Antibody Fv design against a DUF3240 domain-containing protein

The target was a DUF3240 domain-containing protein, or possibly one domain of it. Its site consisted mainly of two helical stretches, the first rich in charged residues and the second combining polar side chains with prolines.

Target sequence: MPEQVIFTLNVPTDLKDDVVDKLITFSSITGFNLKTISGYSKEHSQFDIAEQVEGYRAFYQIEVLIPLTDIKQLKASLNPICQPAKLKYWLTPVIESAHF

Starting Fv: VH: QVQLVQSGAEVKKPGASVKVSCKAFGYTFTSYPIHWVRQAPGQGLEWVGWIHPKIGYTRYAQKFQGRVTMTRDTSISTAYMELSRLRSDDTAVYYCARQETSESYALASWGQGTMVTVSS VL: DIQMTQSPSSVSASVGDRVTIACQASQYIDTYLNWYQQRPGKAPQLLIYKASSLQSGVPSRFSGSGSGTDFTLTINSLQPEDFATYYCQQSVTLPYTFGGGTKLEIK

Predicted complex (target, then binder):
């Protein structure tokens, strides 16, 4: 039974602030990482006009270290923001997390 | 047990600024966001902004951008809202309210309100 | 911003009546819809959170239902203390917008 996981979510620019606002209020999260990434997809119908010309979509990738027991609540809180846009997430098990 | 106590009524002239305080009791102040909501006489509720007291993170409604500043002093568990360049249509009761975290995000606890009157 | 449309804007009713108040969101908000009661001269008070959950201390004659974009507050067997203004509010994205309110008046 993994104690903690990394929740990873790719978020379009227009939804980034909404997701960050939710994460900031989540009591079991002490912080999270935000990265800019470029995502490539074979389904161009989801790209806006600029993205369709360039063939990629800009995203923020958010990584959250969180107890596995809190994942259901985190997903529920993010669902109304993320589900209409069909945002992709995944969980990575963490072997160990500590402060030196 | 949660209680939010706001500063007293203010009368201001157009162009002035007002700073309203909201002192929190009965909970860990830095763990919950504080929202500011106003209500003009006879009107509905209007969201002004919020602050998360732990790191000072804020968001403001677009109509108040550039005129509102929300701050806090964690040593005295107090949130502040300052509204500048006041106009007569800023006349309202200003409420602070504590947001619940992680389940509903509802505003479960409200201050008593602060009447701000802007008149020449 | 998510717009919240509340209807009716006012309703006149008698003690003992059933009253239904509607709230519609301009986009999907799942069940993150809250209801507040405001008595004259008082701060709002949370009644219902997450569309249908009663806040502690709220009488069981209050109920909420709905999901997605369409929501309802029902008050069964109105009591004198229920004559107030009621607001819905979404808590999905900032700003956490309110409906325009429904004033419930004694007939």
């Amino acid at each position: 039974m993994p104690e903690q996981v990394i929740f990873t979510l790719n978020v379009p620019t227009d939804l980034k602030d909404d997701v960050v606002d939710k994460l900031i209020t989540f009591s079991s999260i002490t912080g999270f990482n935000l990265k800019t990434i470029s995502g490539y997809s074979k389904e161009h119908s989801q790209f806006d006009i600029a993205e369709q010309v360039e063939g990629y979509r800009a995203f923020y990738q958010i990584e959250v270290l969180i107890p596995l027991t809190d994942i259901k609540q985190l997903k529920a809180s993010l669902n109304p923001i993320c589900q209409p846009a069909k945002l992709k997430y995944w969980l990575t098990p963490v072997i160990e997390s500590a402060h030196f | 047990q949660v209680q939010l106590v706001q500063s007293g009524a203010e009368v201001k002239k157009p162009g002035a600024s007002v700073k309203v305080s909201c002192k929190a009791f009965g909970y860990t102040f830095t763990s919950y966001p504080i929202h500011w909501v106003r209500q003009a006489p006879g009107q509905g509720l209007e969201w002004v902004g919020w602050i998360h007291p732990k790191i000072g993170y804020t968001r403001y409604a677009q109509k108040f951008q550039g005129r509102v500043t929300m701050t806090r002093d964690t040593s005295i568990s107090t949130a502040y809202m300052e509204l500048s360049r006041l106009r007569s249509d800023d006349t309202a009761v200003y409420y602070c309210a504590r947001q619940e975290t992680s389940e509903s995000y509802a505003l479960a606890s409200w201050g008593q309100g602060t009447m701000v009157t802007v008149s020449s | 911003d998510i717009q919240m449309t509340q209807s009716p804007s006012s309703v006149s009713a008698s003690v003992g009546d059933r009253v239904t108040i509607a709230c519609q969101a301009s986009q999907y908000i799942d069940t993150y819809l809250n209801w507040y009661q405001q008595r004259p001269g008082k701060a709002p008070q949370l009644l219902i959170y997450k569309a249908s959950s009663l806040q502690s201390g709220v009488p069981s004659r209050f109920s909420g239902s709905g999901s997605g974009t369409d929501f309802t507050l029902t008050i069964n067997s109105l009591q004198p203390e229920d004559f107030a203004t009621y607001y819905c509010q979404q808590s999905v994205t900032l700003p956490y917008t309110f409906g325009g309110g429904t004033k419930l008046e004694i007939k």

Numbering is sequential along each chain, with no antibody scheme applied. Binder residues are marked VH or VL, and unmarked residues belong to the target. All structures and effects were computed, and none was confirmed by experiment. Each mutant was built on and compared with the reference, the best design up to that point, which was initially the starting Fv.

1. Changing VL proline 95 to arginine was predicted to boost binding. The proline, in CDR-L3, had made no stable contact, whereas the arginine formed a salt bridge with target Asp18. Pairing with this acidic patch probably outweighed the hydrogen bonds to Lys22 that VL Ser91 and VL Tyr96 gave up. This mutant became the reference.

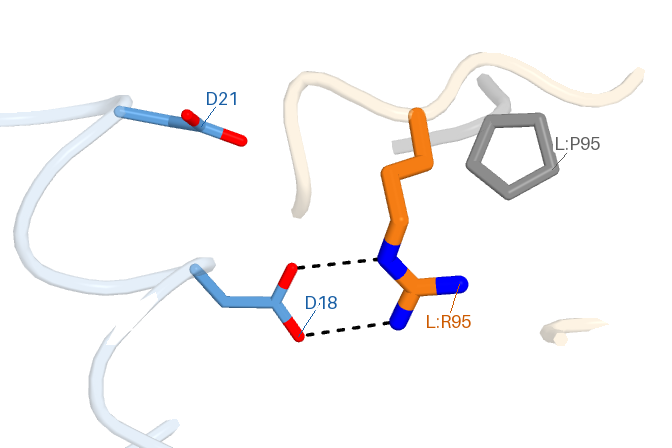
VL proline 95 to arginine beside target Asp18 and Asp21, with the old side chain gray, the new one orange and target residues blue. Only one of the repeated predictions is pictured each time, with dashes for its possible hydrogen bonds; the text goes by what most predictions agree on, which may be fewer bonds.

2. VH histidine 52 to lysine, VH threonine 101 to valine, VL arginine 95 to proline and VL tyrosine 96 to phenylalanine together made a far poorer predicted binder. No reliable complex emerged, so the new contacts were unknown. Removing the Asp18 salt bridge and the histidine ring that lay against Ile24 may both have contributed.

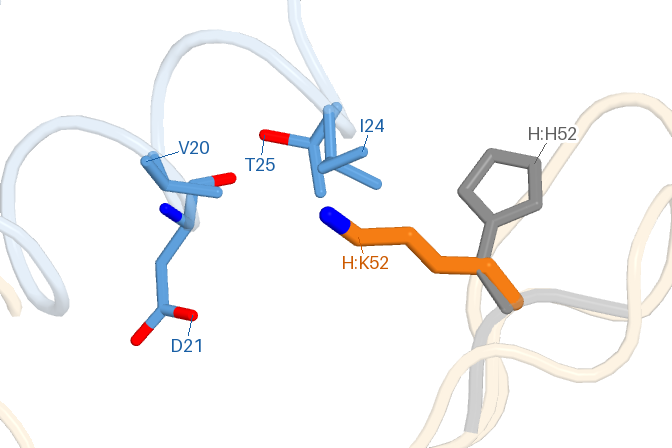
VH histidine 52 to lysine, overlaid on the reference pose, with target Val20, Asp21, Ile24 and Thr25.

3. With VH arginine 59 to leucine and VL tyrosine 32 to isoleucine, computed binding went down sharply, and the Fv could not be placed with confidence. The arginine had formed salt bridges with Asp18 and Asp21, and the tyrosine had hydrogen-bonded to the backbone of Ala76 and Ser77. Aliphatic side chains can do neither, which was a plausible cause.

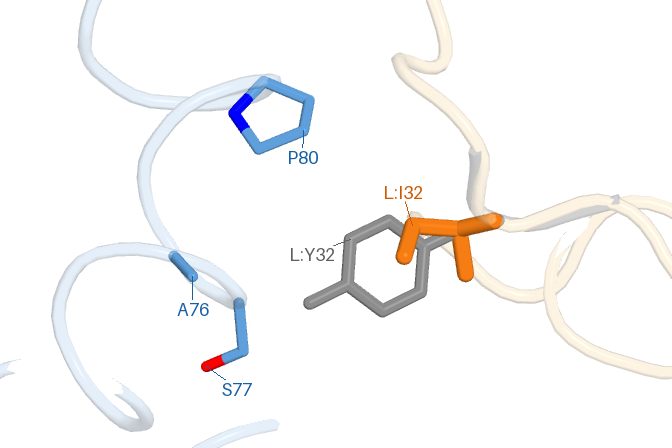
VL tyrosine 32 to isoleucine, overlaid on the reference pose, with target Ala76, Ser77 and Pro80.

4. VL tyrosine 32 to phenylalanine, paired with VL arginine 95 to glycine, was expected to reduce affinity. The phenylalanine still rested on Ser77 and Pro80 but had no hydroxyl for the target backbone, and the glycine offered Asp18 no charge. Either loss could have mattered, and new contacts elsewhere apparently did not compensate.

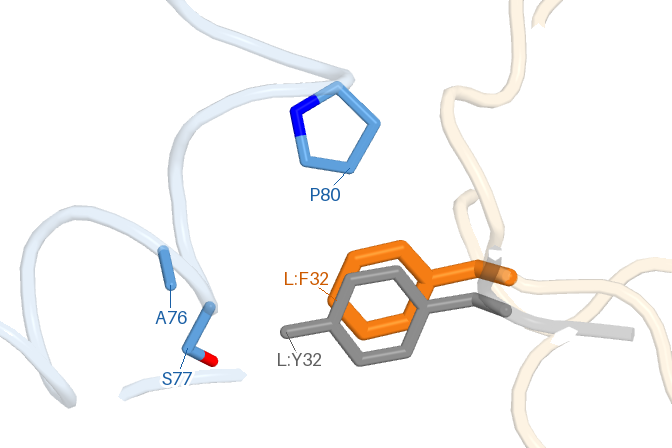
VL tyrosine 32 to phenylalanine beside target Ala76, Ser77 and Pro80.

5. This mutant combined VH tryptophan 50 to glycine, VH tyrosine 57 to threonine, VH arginine 59 to tyrosine and VL tyrosine 28 to leucine. Predicted affinity decreased greatly, and the binding mode was uncertain. The original VH side chains had covered the helix from Asp17 to Thr25, while the VL tyrosine had touched Pro80. Stripping aromatic surface and a positive charge from CDR-H2 probably undermined its fit.

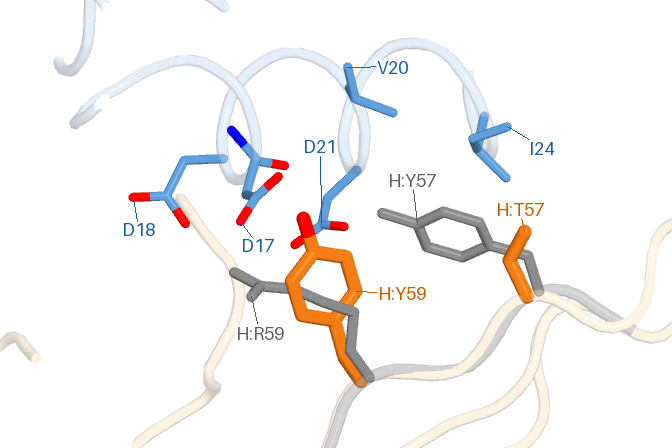
VH tyrosine 57 to threonine and VH arginine 59 to tyrosine, overlaid on the reference pose, with target Asp17, Asp18, Val20, Asp21 and Ile24.

6. VH glutamate 103 to leucine left predicted affinity about the same. The glutamate had only grazed Gln73 and the leucine found no lasting partner, suggesting that this CDR-H3 side chain contributed little. The change was not kept.

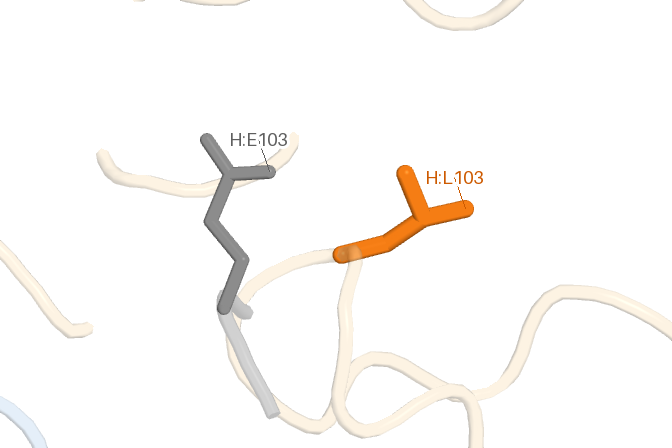
VH glutamate 103 to leucine, with the reference overlaid on the mutant's pose and no target residue near enough to draw.

7. VL serine 91 to asparagine and VL valine 92 to alanine gave a better predicted binder, which became the reference. Local contacts did not explain the gain: VL Asn91 remained at the fringe of Lys22, and VL Ala92 kept the backbone hydrogen bond to Lys22 and the contact with Pro80. The Fv may have settled differently, since VH Tyr105 gained a hydrogen bond to the Lys22 backbone and VL Tyr28 gained one to Asn79.

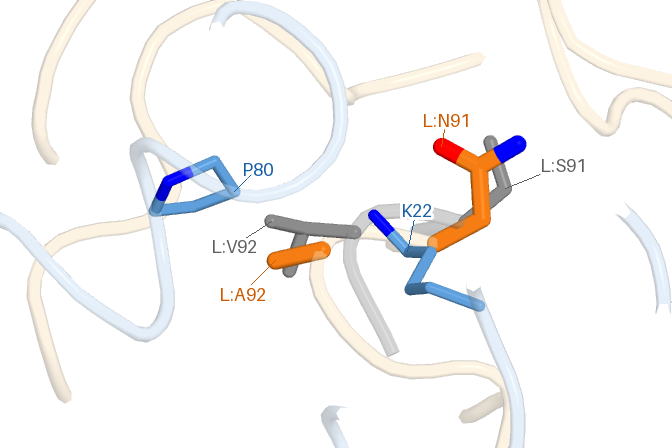
VL serine 91 to asparagine and VL valine 92 to alanine beside target Lys22 and Pro80.

8. VH tyrosine 57 to asparagine, VH serine 102 to histidine, VH glutamate 103 to threonine and VL leucine 94 to histidine were predicted to diminish binding severely. The tyrosine had lain against Val20 and Ile24, the serine had hydrogen-bonded to Ser27, and the leucine had sat among Asp21, Lys22 and Thr25. Polar replacements may have spoiled the hydrophobic packing, but the modelled complex was too uncertain to tell.

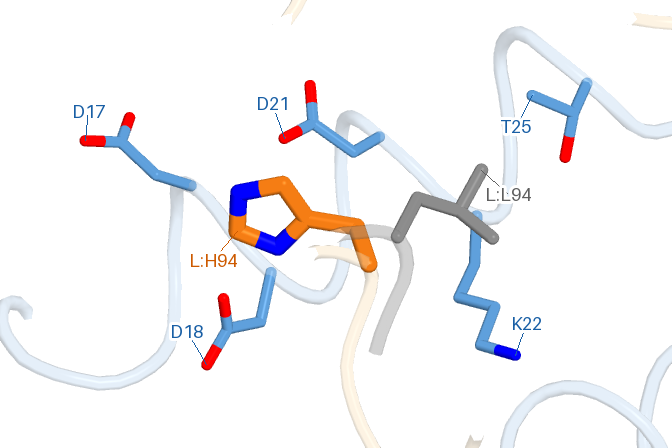
VL leucine 94 to histidine with target Asp17, Asp18, Asp21, Lys22 and Thr25.

9. After VL asparagine 91 to aspartate and VL alanine 92 to tryptophan, computed binding went down steeply. The tryptophan kept the alanine's contacts and also reached Pro84, while the aspartate only brushed Lys22. However, VH Pro33 lost Thr25 and VH Ser102 lost its hydrogen bond to Ser27. The added bulk may have shifted the Fv, or the new charge may have been poorly accommodated.

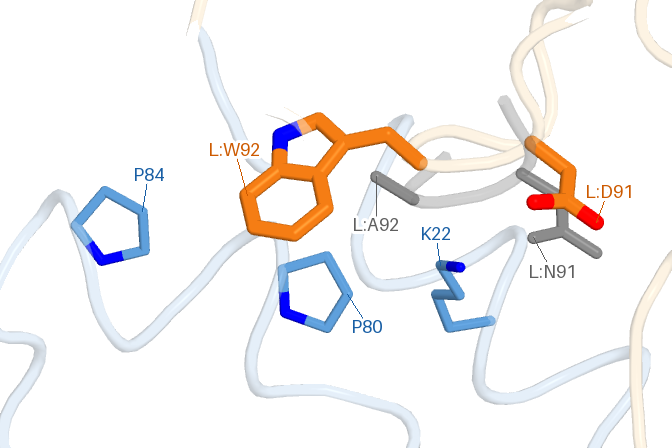
VL asparagine 91 to aspartate and VL alanine 92 to tryptophan with target Lys22, Pro80 and Pro84.

10. VL threonine 93 to valine made no clear difference to computed binding. The similarly sized valine stayed against Asp18 and added a contact with Ile81, which seemed to be worth little. The reference retained threonine.

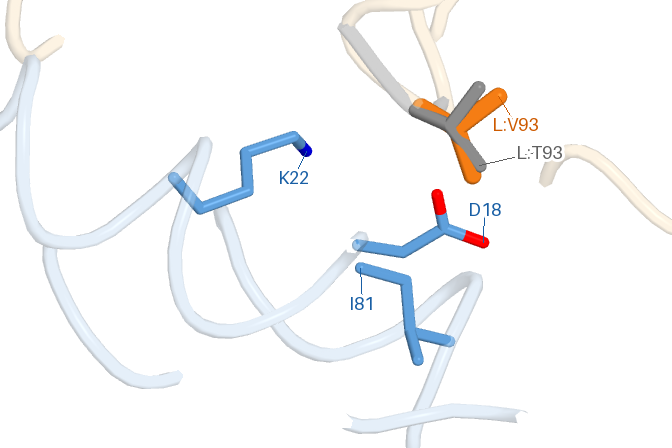
VL threonine 93 to valine beside target Asp18, Lys22 and Ile81.

11. VH proline 33 to phenylalanine, VH glutamine 99 to methionine, VH serine 104 to histidine and VL tyrosine 28 to phenylalanine were together expected to enhance affinity, and all entered the reference. VH Phe33 covered Ile24 as well as Thr25, and hydrogen bonds appeared from VH His52 to the Ile24 backbone and from VH Tyr105 to Thr25. VL Phe28 gave up hydrogen bonds to Asn79 and Gln83 but stayed against Pro80, Gln83 and Pro84. VH Met99 and VH His104, like their predecessors, had little or no target contact. A closer fit around Ile24 was a plausible explanation, although no change was tested alone.

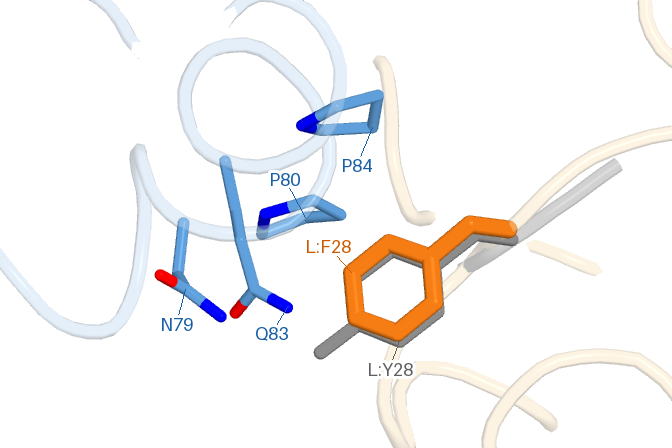
VL tyrosine 28 to phenylalanine with target Asn79, Pro80, Gln83 and Pro84.

12. VH tryptophan 50 to histidine, VH tyrosine 105 to tryptophan, VL phenylalanine 28 to serine and VL arginine 95 to tyrosine produced a much poorer predicted binder, with no dependable placement on the target. The changes removed the charge facing Asp18 and replaced rings that had met Ile24, Thr25 and the prolines. Any of these could have been responsible.

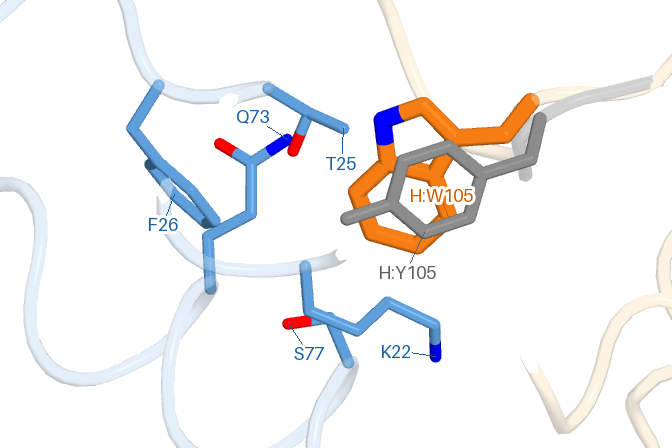
VH tyrosine 105 to tryptophan, overlaid on the reference pose, with target Lys22, Thr25, Phe26, Gln73 and Ser77.

13. With VH phenylalanine 33 to isoleucine, VL aspartate 30 to serine, VL tyrosine 32 to phenylalanine and VL threonine 93 to valine, predicted affinity decreased. VH Ile33 did not reach Ile24, VL Ser30 lacked the hydrogen bond to Asn79, and VL Phe32 again kept its packing without the bonds to the target backbone. These losses were likelier causes than VL Val93, which had been neutral alone.

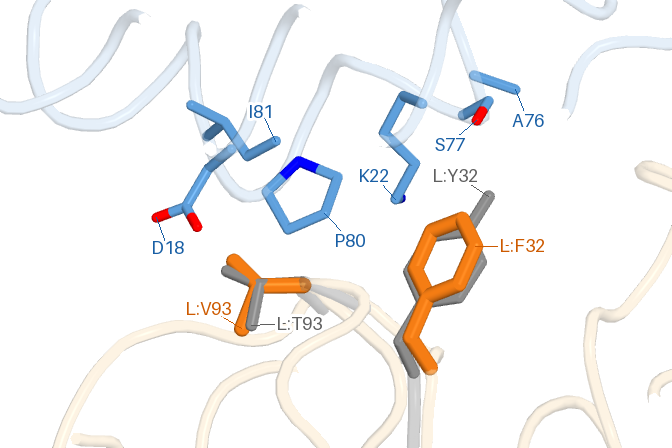
VL tyrosine 32 to phenylalanine and VL threonine 93 to valine with target Asp18, Lys22, Ala76, Ser77, Pro80 and Ile81.

14. Returning VH phenylalanine 33 to proline and VL alanine 92 to valine was predicted to diminish binding. The proline missed Ile24 and hardly reached Thr25, and the hydrogen bonds from VH His52 and VH Tyr105 to those residues disappeared. The valine made the same contacts as the alanine, which pointed toward the missing ring without isolating it.

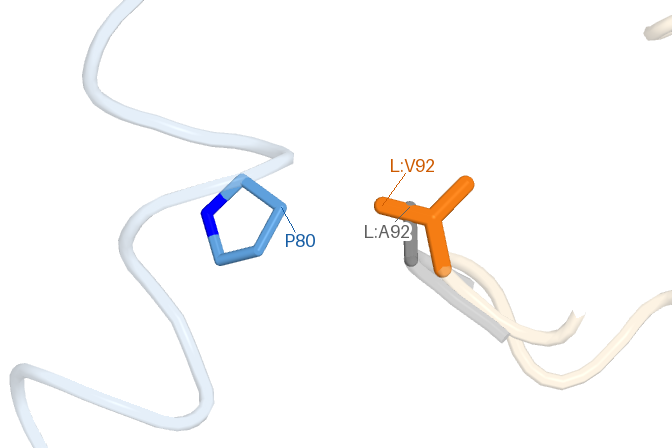
VL alanine 92 to valine beside target Pro80.

15. VL phenylalanine 28 to leucine and VL alanine 92 to glutamate were expected to reduce affinity greatly. The leucine lost hold of Pro80, Gln83 and Pro84, and nearby VL Asp30 and VL Tyr32 also shed contacts with that helix. The glutamate preserved the alanine's contacts, though its size or charge may have added to the cost.

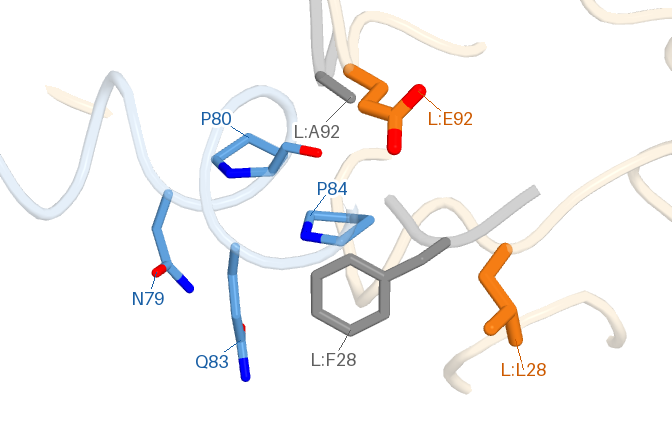
VL phenylalanine 28 to leucine and VL alanine 92 to glutamate with target Asn79, Pro80, Gln83 and Pro84.

16. Following VL aspartate 30 to isoleucine and VL leucine 94 to asparagine, computed binding went far down, and no trustworthy arrangement was found. An isoleucine side chain could not reproduce the aspartate's hydrogen bond to Asn79, and asparagine was probably a poor substitute for leucine against Asp21 and Lys22.

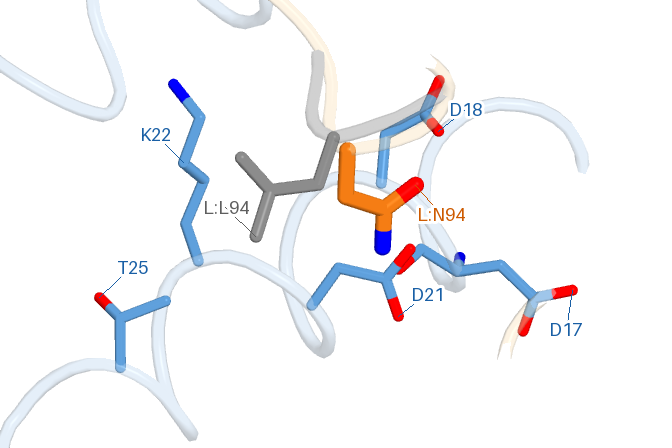
VL leucine 94 to asparagine, overlaid on the reference pose, with target Asp17, Asp18, Asp21, Lys22 and Thr25.

The best design was mutant 11, which also carried the changes from mutants 1 and 7. It was a far better predicted binder than the starting Fv, and its interface was modelled with confidence.

Final Fv: VH: QVQLVQSGAEVKKPGASVKVSCKAFGYTFTSYFIHWVRQAPGQGLEWVGWIHPKIGYTRYAQKFQGRVTMTRDTSISTAYMELSRLRSDDTAVYYCARMETSEHYALASWGQGTMVTVSS VL: DIQMTQSPSSVSASVGDRVTIACQASQFIDTYLNWYQQRPGKAPQLLIYKASSLQSGVPSRFSGSGSGTDFTLTINSLQPEDFATYYCQQNATLRYTFGGGTKLEIK

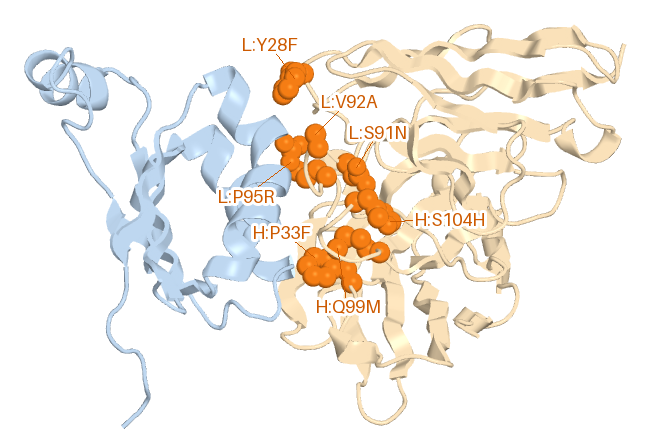
The whole final complex, with the target pale blue, the binder pale orange and side chains that differ from the start as orange spheres.

On the charged helix, the predictions favored arginines at VH 59 and VL 95 facing Asp17, Asp18 and Asp21. Only the benefit of VL Arg95 was isolated, and the other preferences were inferred from combined changes. These included rings around Ile24 and Thr25 (VH Phe33, VH Trp50, VH His52, VH Tyr57 and VH Tyr105) and a hydrophobic leucine at VL 94.

On the proline-bearing helix, the predictions favored an aromatic ring at VL 28, a hydrogen-bonding aspartate at VL 30 and a tyrosine at VL 32 to reach the backbone. They also favored a small alanine at VL 92, alongside VL Asn91, while VH 103 and VL 93 each tolerated a hydrophobic replacement. They argued against removing the arginines or interface rings, placing polar residues at VL 94, and introducing bulk or negative charge at VL 91 and VL 92.